# A helical minibinder on a bacterial thioredoxin

The surface covered by this binder ran across several helices and neighboring loops of a bacterial thiol-disulfide isomerase, or thioredoxin, mixing hydrophobic side chains with charged ones. The binder, 82 residues long, laid two helices against it.

Target sequence: MIKHWLIAASAAMFCAAPASARLPKVGEVAPDFTFTLMDGSKVSRDDLKGQVVLLNFWATWCVPCRAELPLIDRYYDIQKKHGFRAFAVTTEDSLPLYRMKPLFAAMAIPAVKRSKGPYSEVSAVPMNYVIDRAGRIRYATAGAFDLDTLNKIIVPLLQEPAPAG

Starting binder sequence: MTKEEFDRHVERLVRIMLGLLRYAREDEGMQRDKKFGATEEDRRRHERFIEAEERRMEPVFLEQARALLKELQDYDERLYGQ

The predicted pose of the binder on its target:
Amino acid sequence: MIKHWLIAASAAMFCAAPASARLPKVGEVAPDFTFTLMDGSKVSRDDLKGQVVLLNFWATWCVPCRAELPLIDRYYDIQKKHGFRAFAVTTEDSLPLYRMKPLFAAMAIPAVKRSKGPYSEVSAVPMNYVIDRAGRIRYATAGAFDLDTLNKIIVPLLQEPAPAG
Amino acid sequence: MTKEEFDRHVERLVRIMLGLLRYAREDEGMQRDKKFGATEEDRRRHERFIEAEERRMEPVFLEQARALLKELQDYDERLYGQ
Repeated sequence: MIKHWLIAASAAMFCAAPASARLPKVGEVAPDFTFTLMDGSKVSRDDLKGQVVLLNFWATWCVPCRAELPLIDRYYDIQKKHGFRAFAVTTEDSLPLYRMKPLFAAMAIPAVKRSKGPYSEVSAVPMNYVIDRAGRIRYATAGAFDLDTLNKIIVPLLQEPAPAG
Repeated sequence: MTKEEFDRHVERLVRIMLGLLRYAREDEGMQRDKKFGATEEDRRRHERFIEAEERRMEPVFLEQARALLKELQDYDERLYGQ
């Protein structure tokens, strides 16, 4: 009879919670946020209830961000009549906001001066969140949109009814 | 959408594309200046380079912007019957 040695595969199995565990996930009610826009006005999650919302996190040094942002901006300006809202949040390590004023003036998407909420933990760009009319996250993915992906994600959500009341 | 609306969207899209081009070139210049230093003359030369890039790319961006806006317009009309 051959005796088997149980070599304990050692306990390097502890899992430190990854930084992404603090970020909102698909299926969750979108955590509270408050955006202060460049004009000083404020927009909160609750102000956007009943609309489909895209939160785009980008940086001036980020090549795929710069590739998708013009598309997202024009998509917003065309789709806003159907209850679509979008916000482009520039990361802290981008160029200073005052240097980007000409760009922001050309964009239809409001420039966000300050954001409060858990989305400050975004570390990968571009990062996109889509929030449905009921306030639930339906898309939370790093990576650039193309038009086909925008349509596949956004159009079905625009066709859902707004919640009662 | 009307011709005026379409042309407005195209114009804004070209301005966005040029703005992003400028910031990409400014980031490149900042990285170079951080690594090698820069005189005021170096900064002026880089600005002239950026302006030349904007002039060169504007007609390319205009063509791309018209194509994108047509695609967006055609899709919106098919889905919403406008």

The binder's first helix stretched from the target's Arg74, past Pro70, to the loops carrying Trp61 and Leu95. Its second helix lay against the target's Leu71, Ile78, Leu147 and Val155. All structures and outcomes here were computed predictions, not laboratory measurements.

Each trial made one or more swaps in the incumbent, the best design so far, and was compared with it. Only swaps from an improved variant were carried forward.

## The Trp61 loop and the His82 edge

Trial 1 changed the binder's aspartate 27 to tryptophan. The aspartate had rested against the target's Trp61 and hydrogen-bonded to its backbone. Predicted binding was greatly enhanced, and this variant became the incumbent. Trp27 lay against the target's Trp61, Ser94 and Leu95 and hydrogen-bonded to the backbone of Asp93. Nearby, the binder's Glu26 gained contact with the target's Leu95, and its Met30 with Pro96. A large aromatic ring probably bridged the two target loops as a short, charged side chain could not.

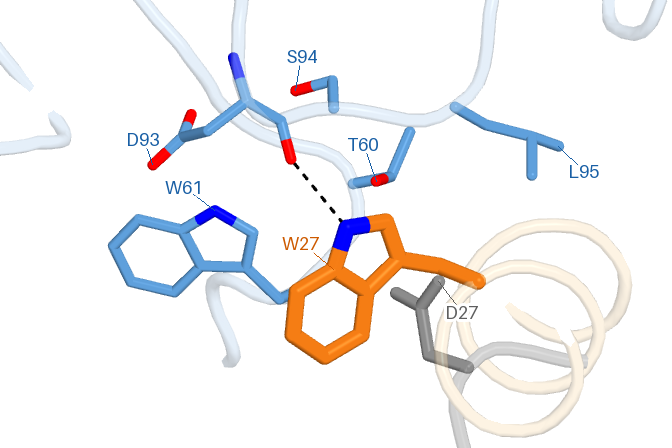
Aspartate 27 to tryptophan, with the old side chain in gray, the new one in orange, and the target's Trp61, Asp93, Ser94 and Leu95 in blue. The close-ups each come from a single predicted structure, whose polar contacts are dashed; the text counts only contacts that most of the models share.

Trial 2 changed tyrosine 80 to asparagine, replacing a side chain that touched the target's His82 and hydrogen-bonded to Gln79. The swap had essentially no effect on modelled binding. Asn80 made no lasting contact, which suggested that the tyrosine's interactions at this edge contributed little.

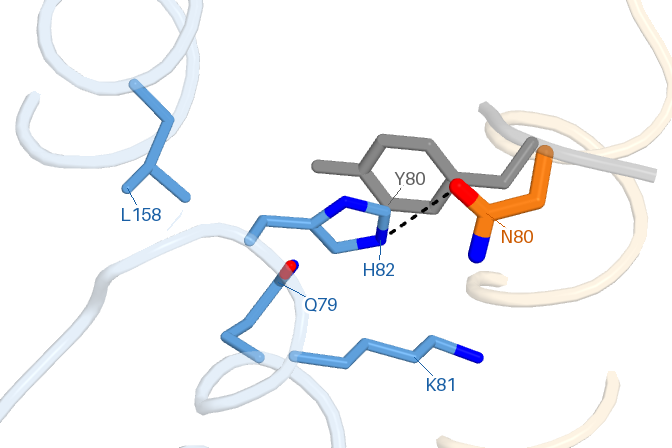
Tyrosine 80 to asparagine, near the target's Gln79, Lys81 and His82.

Trial 3 combined tryptophan 27 to asparagine, arginine 43 to glutamate and aspartate 76 to glutamine. Trp27 had bridged the target loops, Arg43 had no stable partner on the target, and Asp76 had touched the target's Ile78 and formed a salt bridge with Lys81. Built into the incumbent, the swaps loosened predicted binding. Asn27 reached only Leu95, while Gln76 kept Ile78 but lost the salt bridge. Removing the aromatic ring was a likely cause, though this trial did not isolate it.

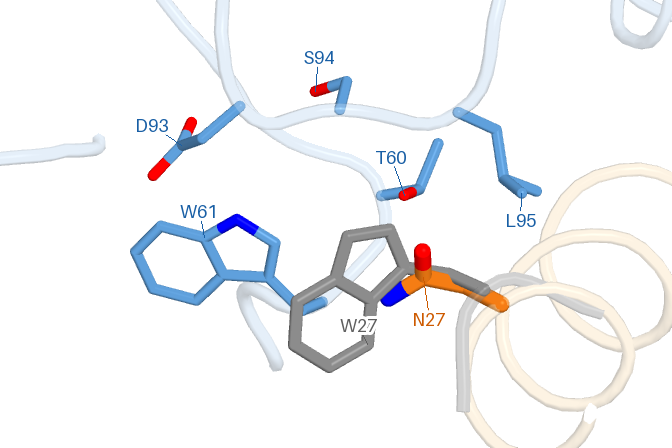
Tryptophan 27 to asparagine, with the target's Trp61, Ser94 and Leu95.

## Along the first helix

Trial 4 changed leucine 13 to glutamate, where the leucine had leaned on the target's Pro70 and Arg74. The computed verdict was that the swap was inconsequential. Glu13 formed a salt bridge with Arg74, but left Pro70 and sat near the like charge of the target's Asp73. The binder's Arg12 also paired with the target's Asp73 and Asp77. These gains and costs may have cancelled.

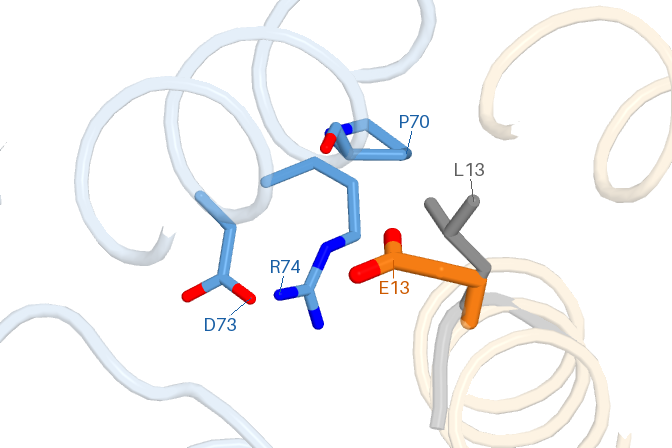
Leucine 13 to glutamate, beside the target's Pro70, Asp73 and Arg74.

Trial 5 examined leucine 21 to phenylalanine, at a position that only grazed the target's Arg66. Predicted binding was unaffected. Phe21 found no consistent contact, so its extra hydrophobic surface probably lay outside the interface.

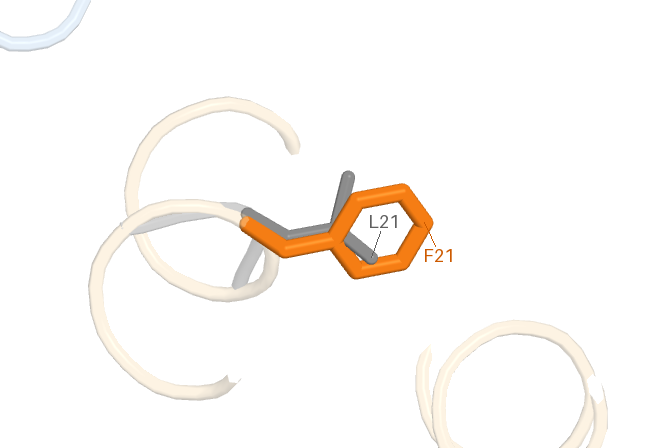
Leucine 21 to phenylalanine, with no target residue near enough to be drawn.

Trial 6 joined leucine 21 to lysine, tyrosine 23 to threonine and glutamate 71 to tryptophan. Leu21 had sat at the margin, and Glu71 had touched the target's Leu147, close to Asp148. Tyr23 had covered the target's Leu95, Arg99, Met100 and Leu103, with a hydrogen bond to the Arg99 backbone. Together the swaps sharply weakened modelled binding. Thr23 kept only Leu95 and Leu103, Lys21 had no regular partner, and Trp71 lay on Leu147 and Asn151, while the binder's Tyr75 lost Leu147. A polar, β-branched residue on a hydrophobic patch may have been costly, as may crowding by the tryptophan, but their effects could not be separated.

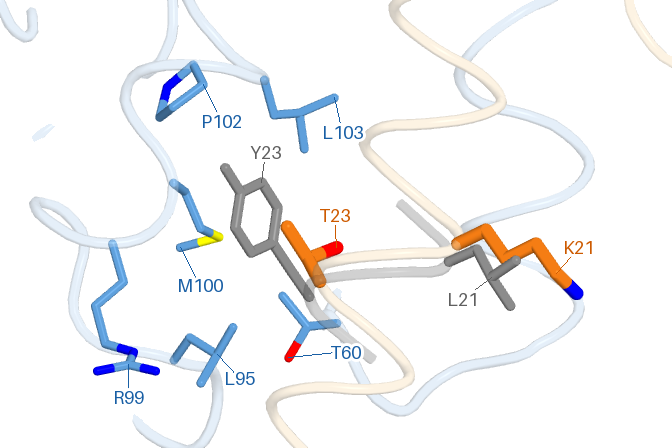
Tyrosine 23 to threonine and leucine 21 to lysine, with the target's Leu95, Arg99, Met100 and Leu103.

Trial 7 brought together leucine 13 to isoleucine, arginine 15 to alanine and isoleucine 16 to threonine. Leu13 had touched the target's Pro70 and Arg74, Arg15 had brushed Ala106, and Ile16 had nestled among Pro70, Asp73, Leu103, Ala106 and Met107. Placed in the incumbent, the swaps preserved predicted binding. Ile13 kept Arg74, Ala15 still brushed Ala106, and Thr16 kept Pro70 and Met107. The binder's Leu68 gained Pro70, but the contacts did not clearly explain why the thinner packing was tolerated.

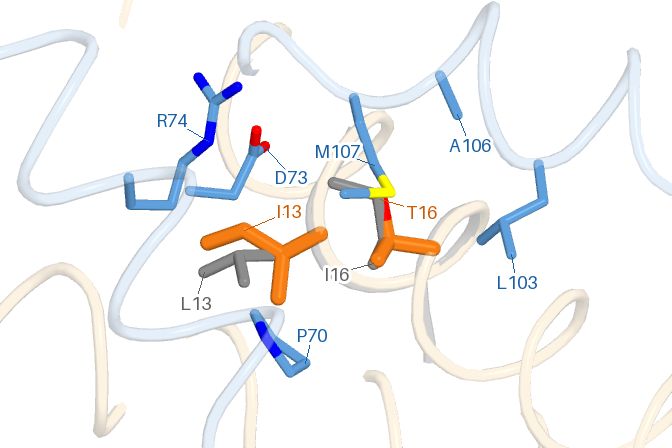
Isoleucine 16 to threonine and leucine 13 to isoleucine, among the target's Pro70, Arg74, Ala106 and Met107.

Trial 8 combined tyrosine 23 to alanine, tryptophan 27 to tyrosine and alanine 67 to lysine. Tyr23 had covered the patch around the target's Met100, Trp27 had spanned the loops, and Ala67 had made no stable contact. The prediction judged the set inconsequential. Ala23 touched only Met100, and Lys67 did not engage the target. Tyr27 lost the hydrogen bond to Asp93 but still met Trp61, Ser94 and Leu95. This suggested that aromatic packing mattered more than the hydrogen bond at position 27, and that the ring at 23 was dispensable.

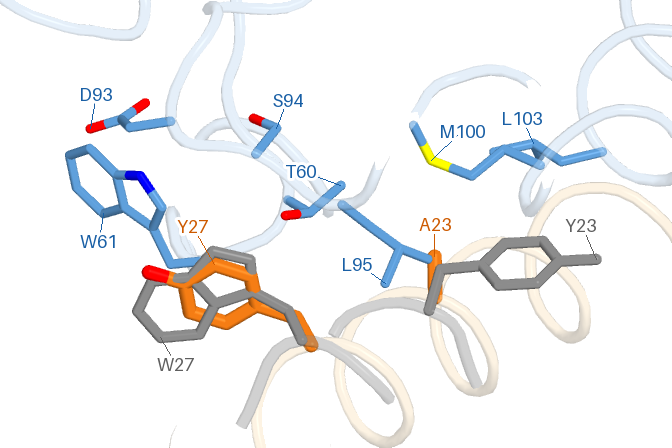
Tryptophan 27 to tyrosine and tyrosine 23 to alanine, with the target's Trp61, Leu95 and Met100.

## The Arg99 and Asn151 helices

Trial 9 examined arginine 12 to proline, glutamate 26 to serine and tyrosine 75 to histidine. Arg12 had hydrogen-bonded to the backbone of the target's Ala106, and Glu26 had touched Leu95 and formed a salt bridge with Arg99. Tyr75 had rested on the target's Leu147 and Asn151 and hydrogen-bonded to Asp148. Predicted binding was greatly diminished. The binder shifted on the target, with Pro12 just skimming Ala106, Ser26 keeping only Leu95, and His75 hydrogen-bonding to Asn151. Proline lacks the backbone hydrogen that a helix needs, which made it the leading suspect, although it was not tested alone.

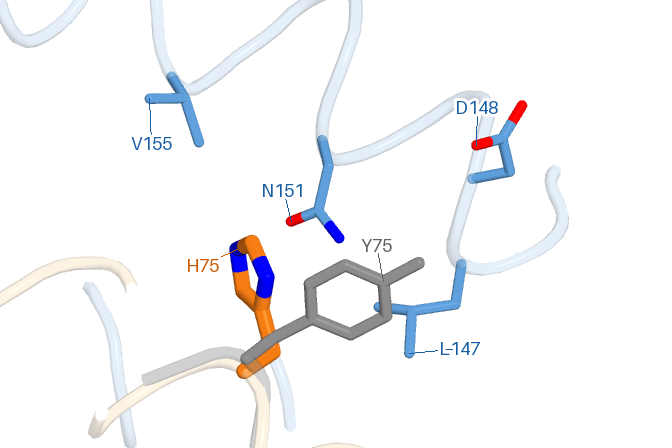
Tyrosine 75 to histidine, beside the target's Leu147, Asp148 and Asn151.

Trial 10 joined tyrosine 23 to alanine, tyrosine 75 to asparagine and aspartate 76 to asparagine. Tyr23 had lain across the target's Met100 patch, Tyr75 against Leu147, Asp148 and Asn151, and Asp76 against Ile78 and Lys81. The swaps improved modelled binding, and all three passed into the new incumbent. Ala23 touched Met100, Asn75 kept Leu147 and hydrogen-bonded to Asn151, and Asn76 kept Ile78 while trading its salt bridge for a hydrogen bond to the target's Gln79. Compact, neutral amides may have suited this polar rim, but no single swap could take the credit.

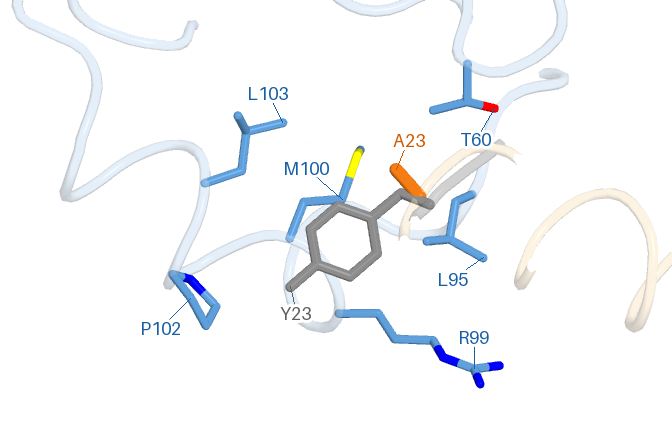
Tyrosine 23 to alanine, facing the target's Leu95, Arg99, Met100 and Leu103.

Trial 11 combined histidine 9 to aspartate, alanine 23 to valine and glutamate 26 to isoleucine. His9 had hydrogen-bonded to the target's Arg74 and touched Asp77, Ala23 had met Met100, and Glu26 had paired with Arg99. In the new incumbent, these swaps left predicted binding about where it was. Val23 added the target's Thr60, Leu95 and Leu103, Asp9 scarcely reached Arg74, and Ile26 touched only Leu95. Added packing may have offset the lost polar contacts.

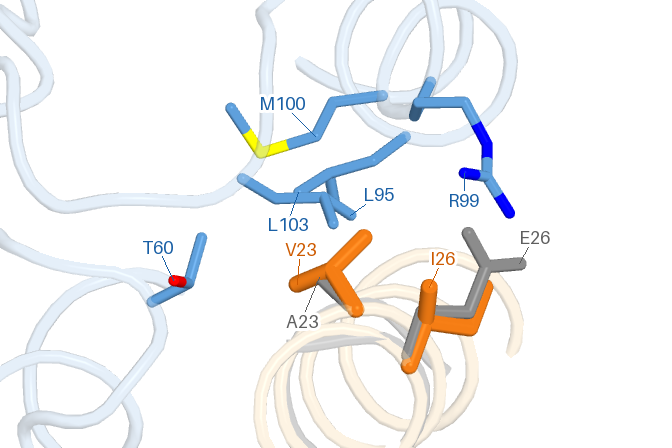
Alanine 23 to valine and glutamate 26 to isoleucine, with the target's Thr60, Leu95, Arg99 and Met100.

## Along the second helix

Trial 12 changed glutamate 71 to glutamine, next to the target's Leu147. The computed verdict was neutral. Gln71 kept that contact, so the negative charge appeared unnecessary.

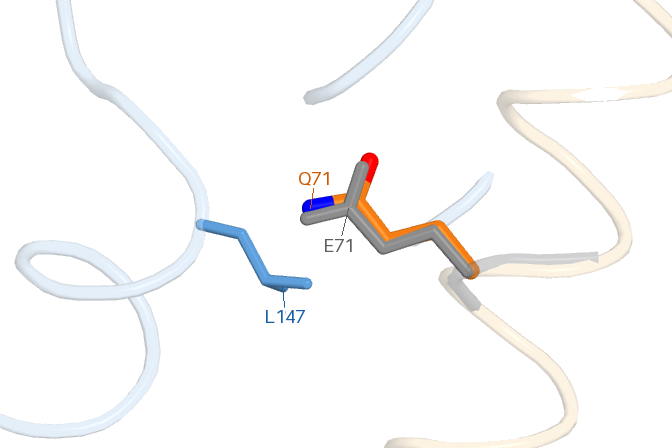
Glutamate 71 to glutamine, beside the target's Leu147.

Trial 13 examined tyrosine 80 to threonine, where the tyrosine had engaged the target's Gln79 and His82. Predicted binding was essentially unchanged. Thr80 held neither contact, again implying that this end of the helix bore little load.

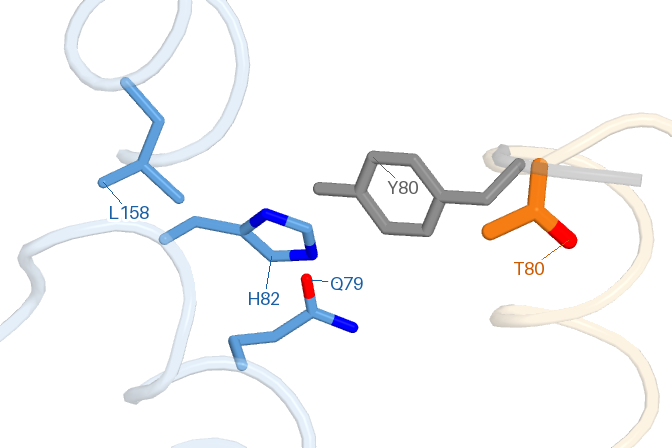
Tyrosine 80 to threonine, near the target's Gln79, His82 and Leu158.

Trial 14 changed glutamate 71 to aspartate, shortening the side chain that lay on the target's Leu147. This had no appreciable effect on modelled binding. Asp71 hardly reached Leu147 and the binder's Leu72 moved from Leu147 to the target's Tyr75, so close packing from position 71 seemed optional.

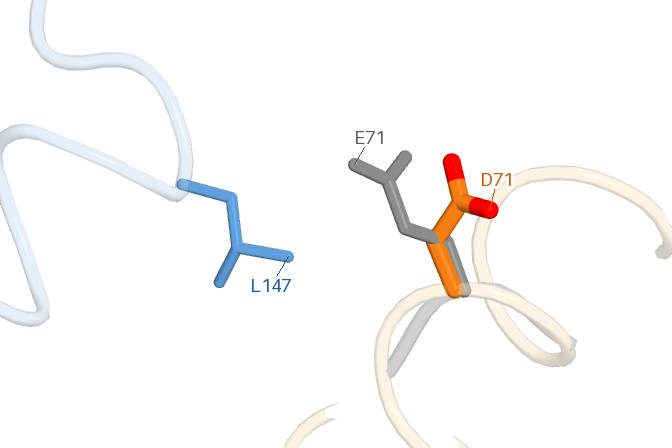
Glutamate 71 to aspartate, with the target's Leu147.

Trial 15 changed leucine 79 to glutamate, where the leucine had rested on the target's Val155. Introduced into the incumbent, the swap preserved predicted binding. Glu79 lay against the target's Asn151 instead, and the binder's Tyr80 moved its hydrogen bond from Gln79 to the target's Tyr75. This rim was probably open enough to accommodate a charge.

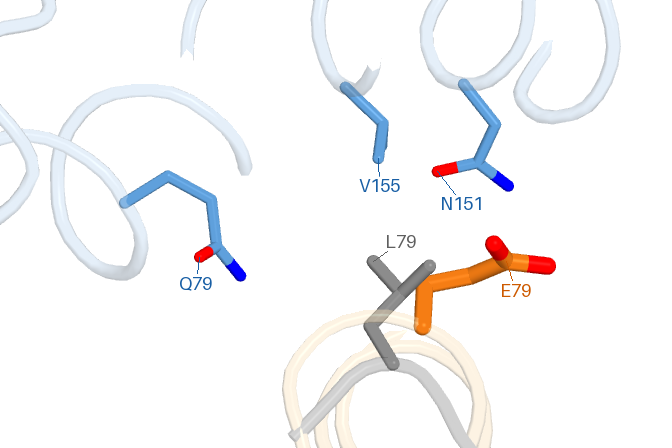
Leucine 79 to glutamate, near the target's Gln79, Asn151 and Val155.

## The Pro70 helix and its flanks

Trial 16 joined methionine 17 to tryptophan, glutamate 26 to alanine and leucine 68 to phenylalanine. Met17 had touched the target's Pro70, Glu26 its Leu95 and Arg99, and Leu68 its Leu71. The prediction rated the combination inconsequential. The new rings merely kept the old partners, and Ala26 kept Leu95 without the salt bridge. Extra bulk apparently found no additional surface to cover.

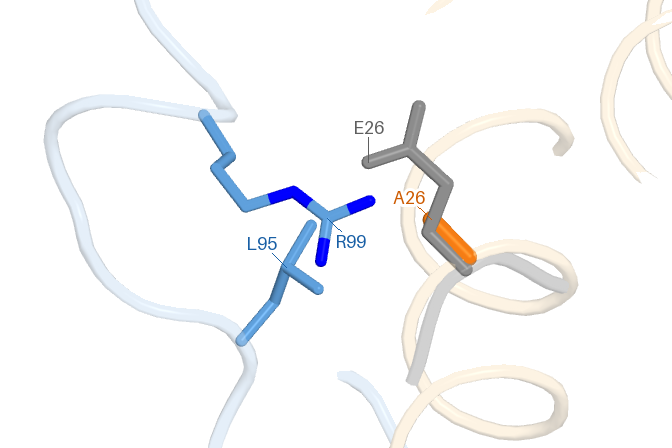
Glutamate 26 to alanine, beside the target's Leu95 and Arg99.

Trial 17 examined arginine 12 to phenylalanine, methionine 17 to arginine and glutamate 71 to aspartate. Arg12 had sat against the target's Arg74 and hydrogen-bonded to the backbone of Ala106 and Met107, while Met17 had touched Pro70 and Glu71 had touched Leu147. Predicted binding was unaffected. Phe12 lay on Arg74 and Ala106, Arg17 kept Pro70, and Asp71 only grazed Leu147. Relief of repulsion with Arg74 may have balanced the lost hydrogen bonds.

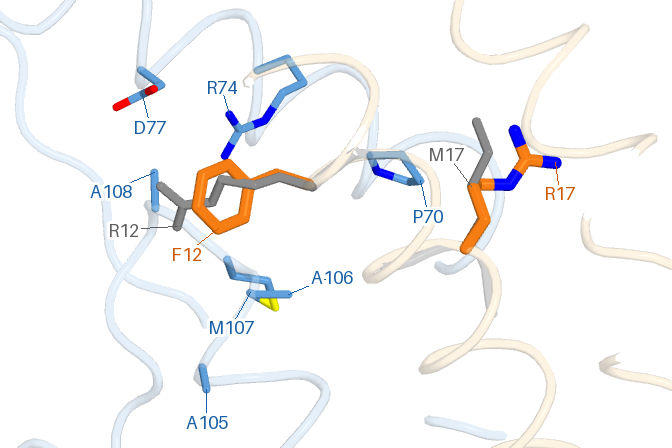
Arginine 12 to phenylalanine and methionine 17 to arginine, with the target's Pro70, Arg74, Ala106 and Met107.

Trial 18 combined tryptophan 27 to tyrosine, asparagine 76 to aspartate and tyrosine 80 to asparagine. Trp27 had bridged the target loops, Asn76 had met the target's Ile78 and Gln79, and Tyr80 its Gln79 and His82. The swaps made little difference to modelled binding. Tyr27 kept the loop packing without the Asp93 hydrogen bond, Asp76 kept both partners, and Asn80 only brushed Lys81 and His82. Tyrosine again seemed an adequate substitute at position 27.

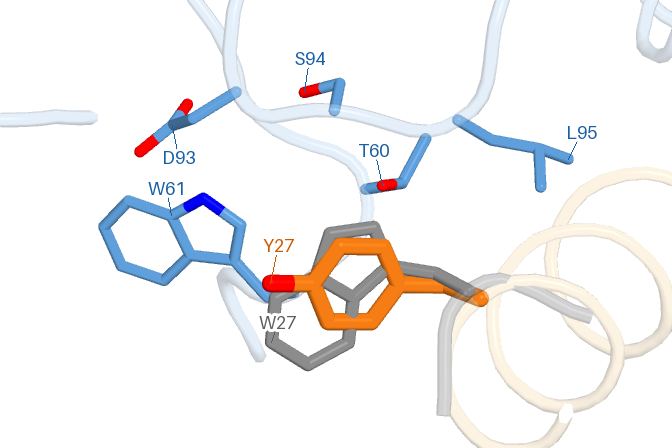
Tryptophan 27 to tyrosine, among the target's Trp61, Asp93, Ser94 and Leu95.

## The whole interface

The best design was the variant from trial 10, which differed from the start by Ala23, Trp27, Asn75 and Asn76. It was predicted to bind far better than the start, and its interface was modelled with confidence.

Final binder sequence: MTKEEFDRHVERLVRIMLGLLRAAREWEGMQRDKKFGATEEDRRRHERFIEAEERRMEPVFLEQARALLKELQDNNERLYGQ

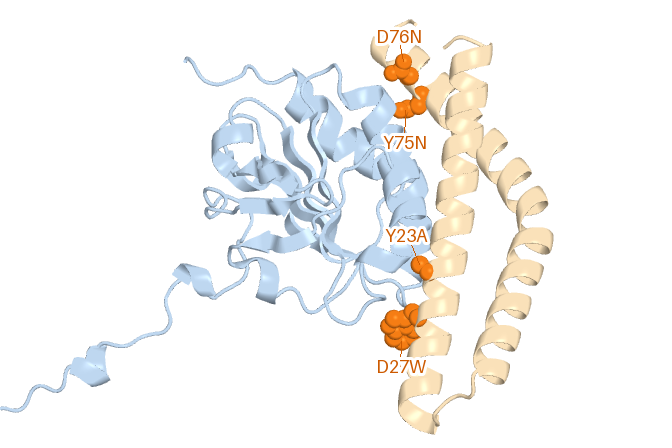
The final complex, with the target in pale blue, the binder in pale orange, and side chains that differ from the start as orange spheres.

Above all, the predictions favored a large aromatic side chain at binder position 27, lying across the target's Trp61, Ser94 and Leu95. They also favored, as a set, alanine at 23 and asparagines at 75 and 76. The binder's Leu20 and Ile16 supplied hydrophobic packing around the target's Pro70, and its Leu72 did so against Arg74 and Ile78, although neither leucine was varied and threonine was tolerated at 16. Binder positions 13, 17, 79 and 80 accepted quite different side chains.

The predictions argued against a short polar residue at 27. With less certainty, because each came with other swaps, they also disfavored proline at 12 within the first helix, threonine at 23 and tryptophan at 71.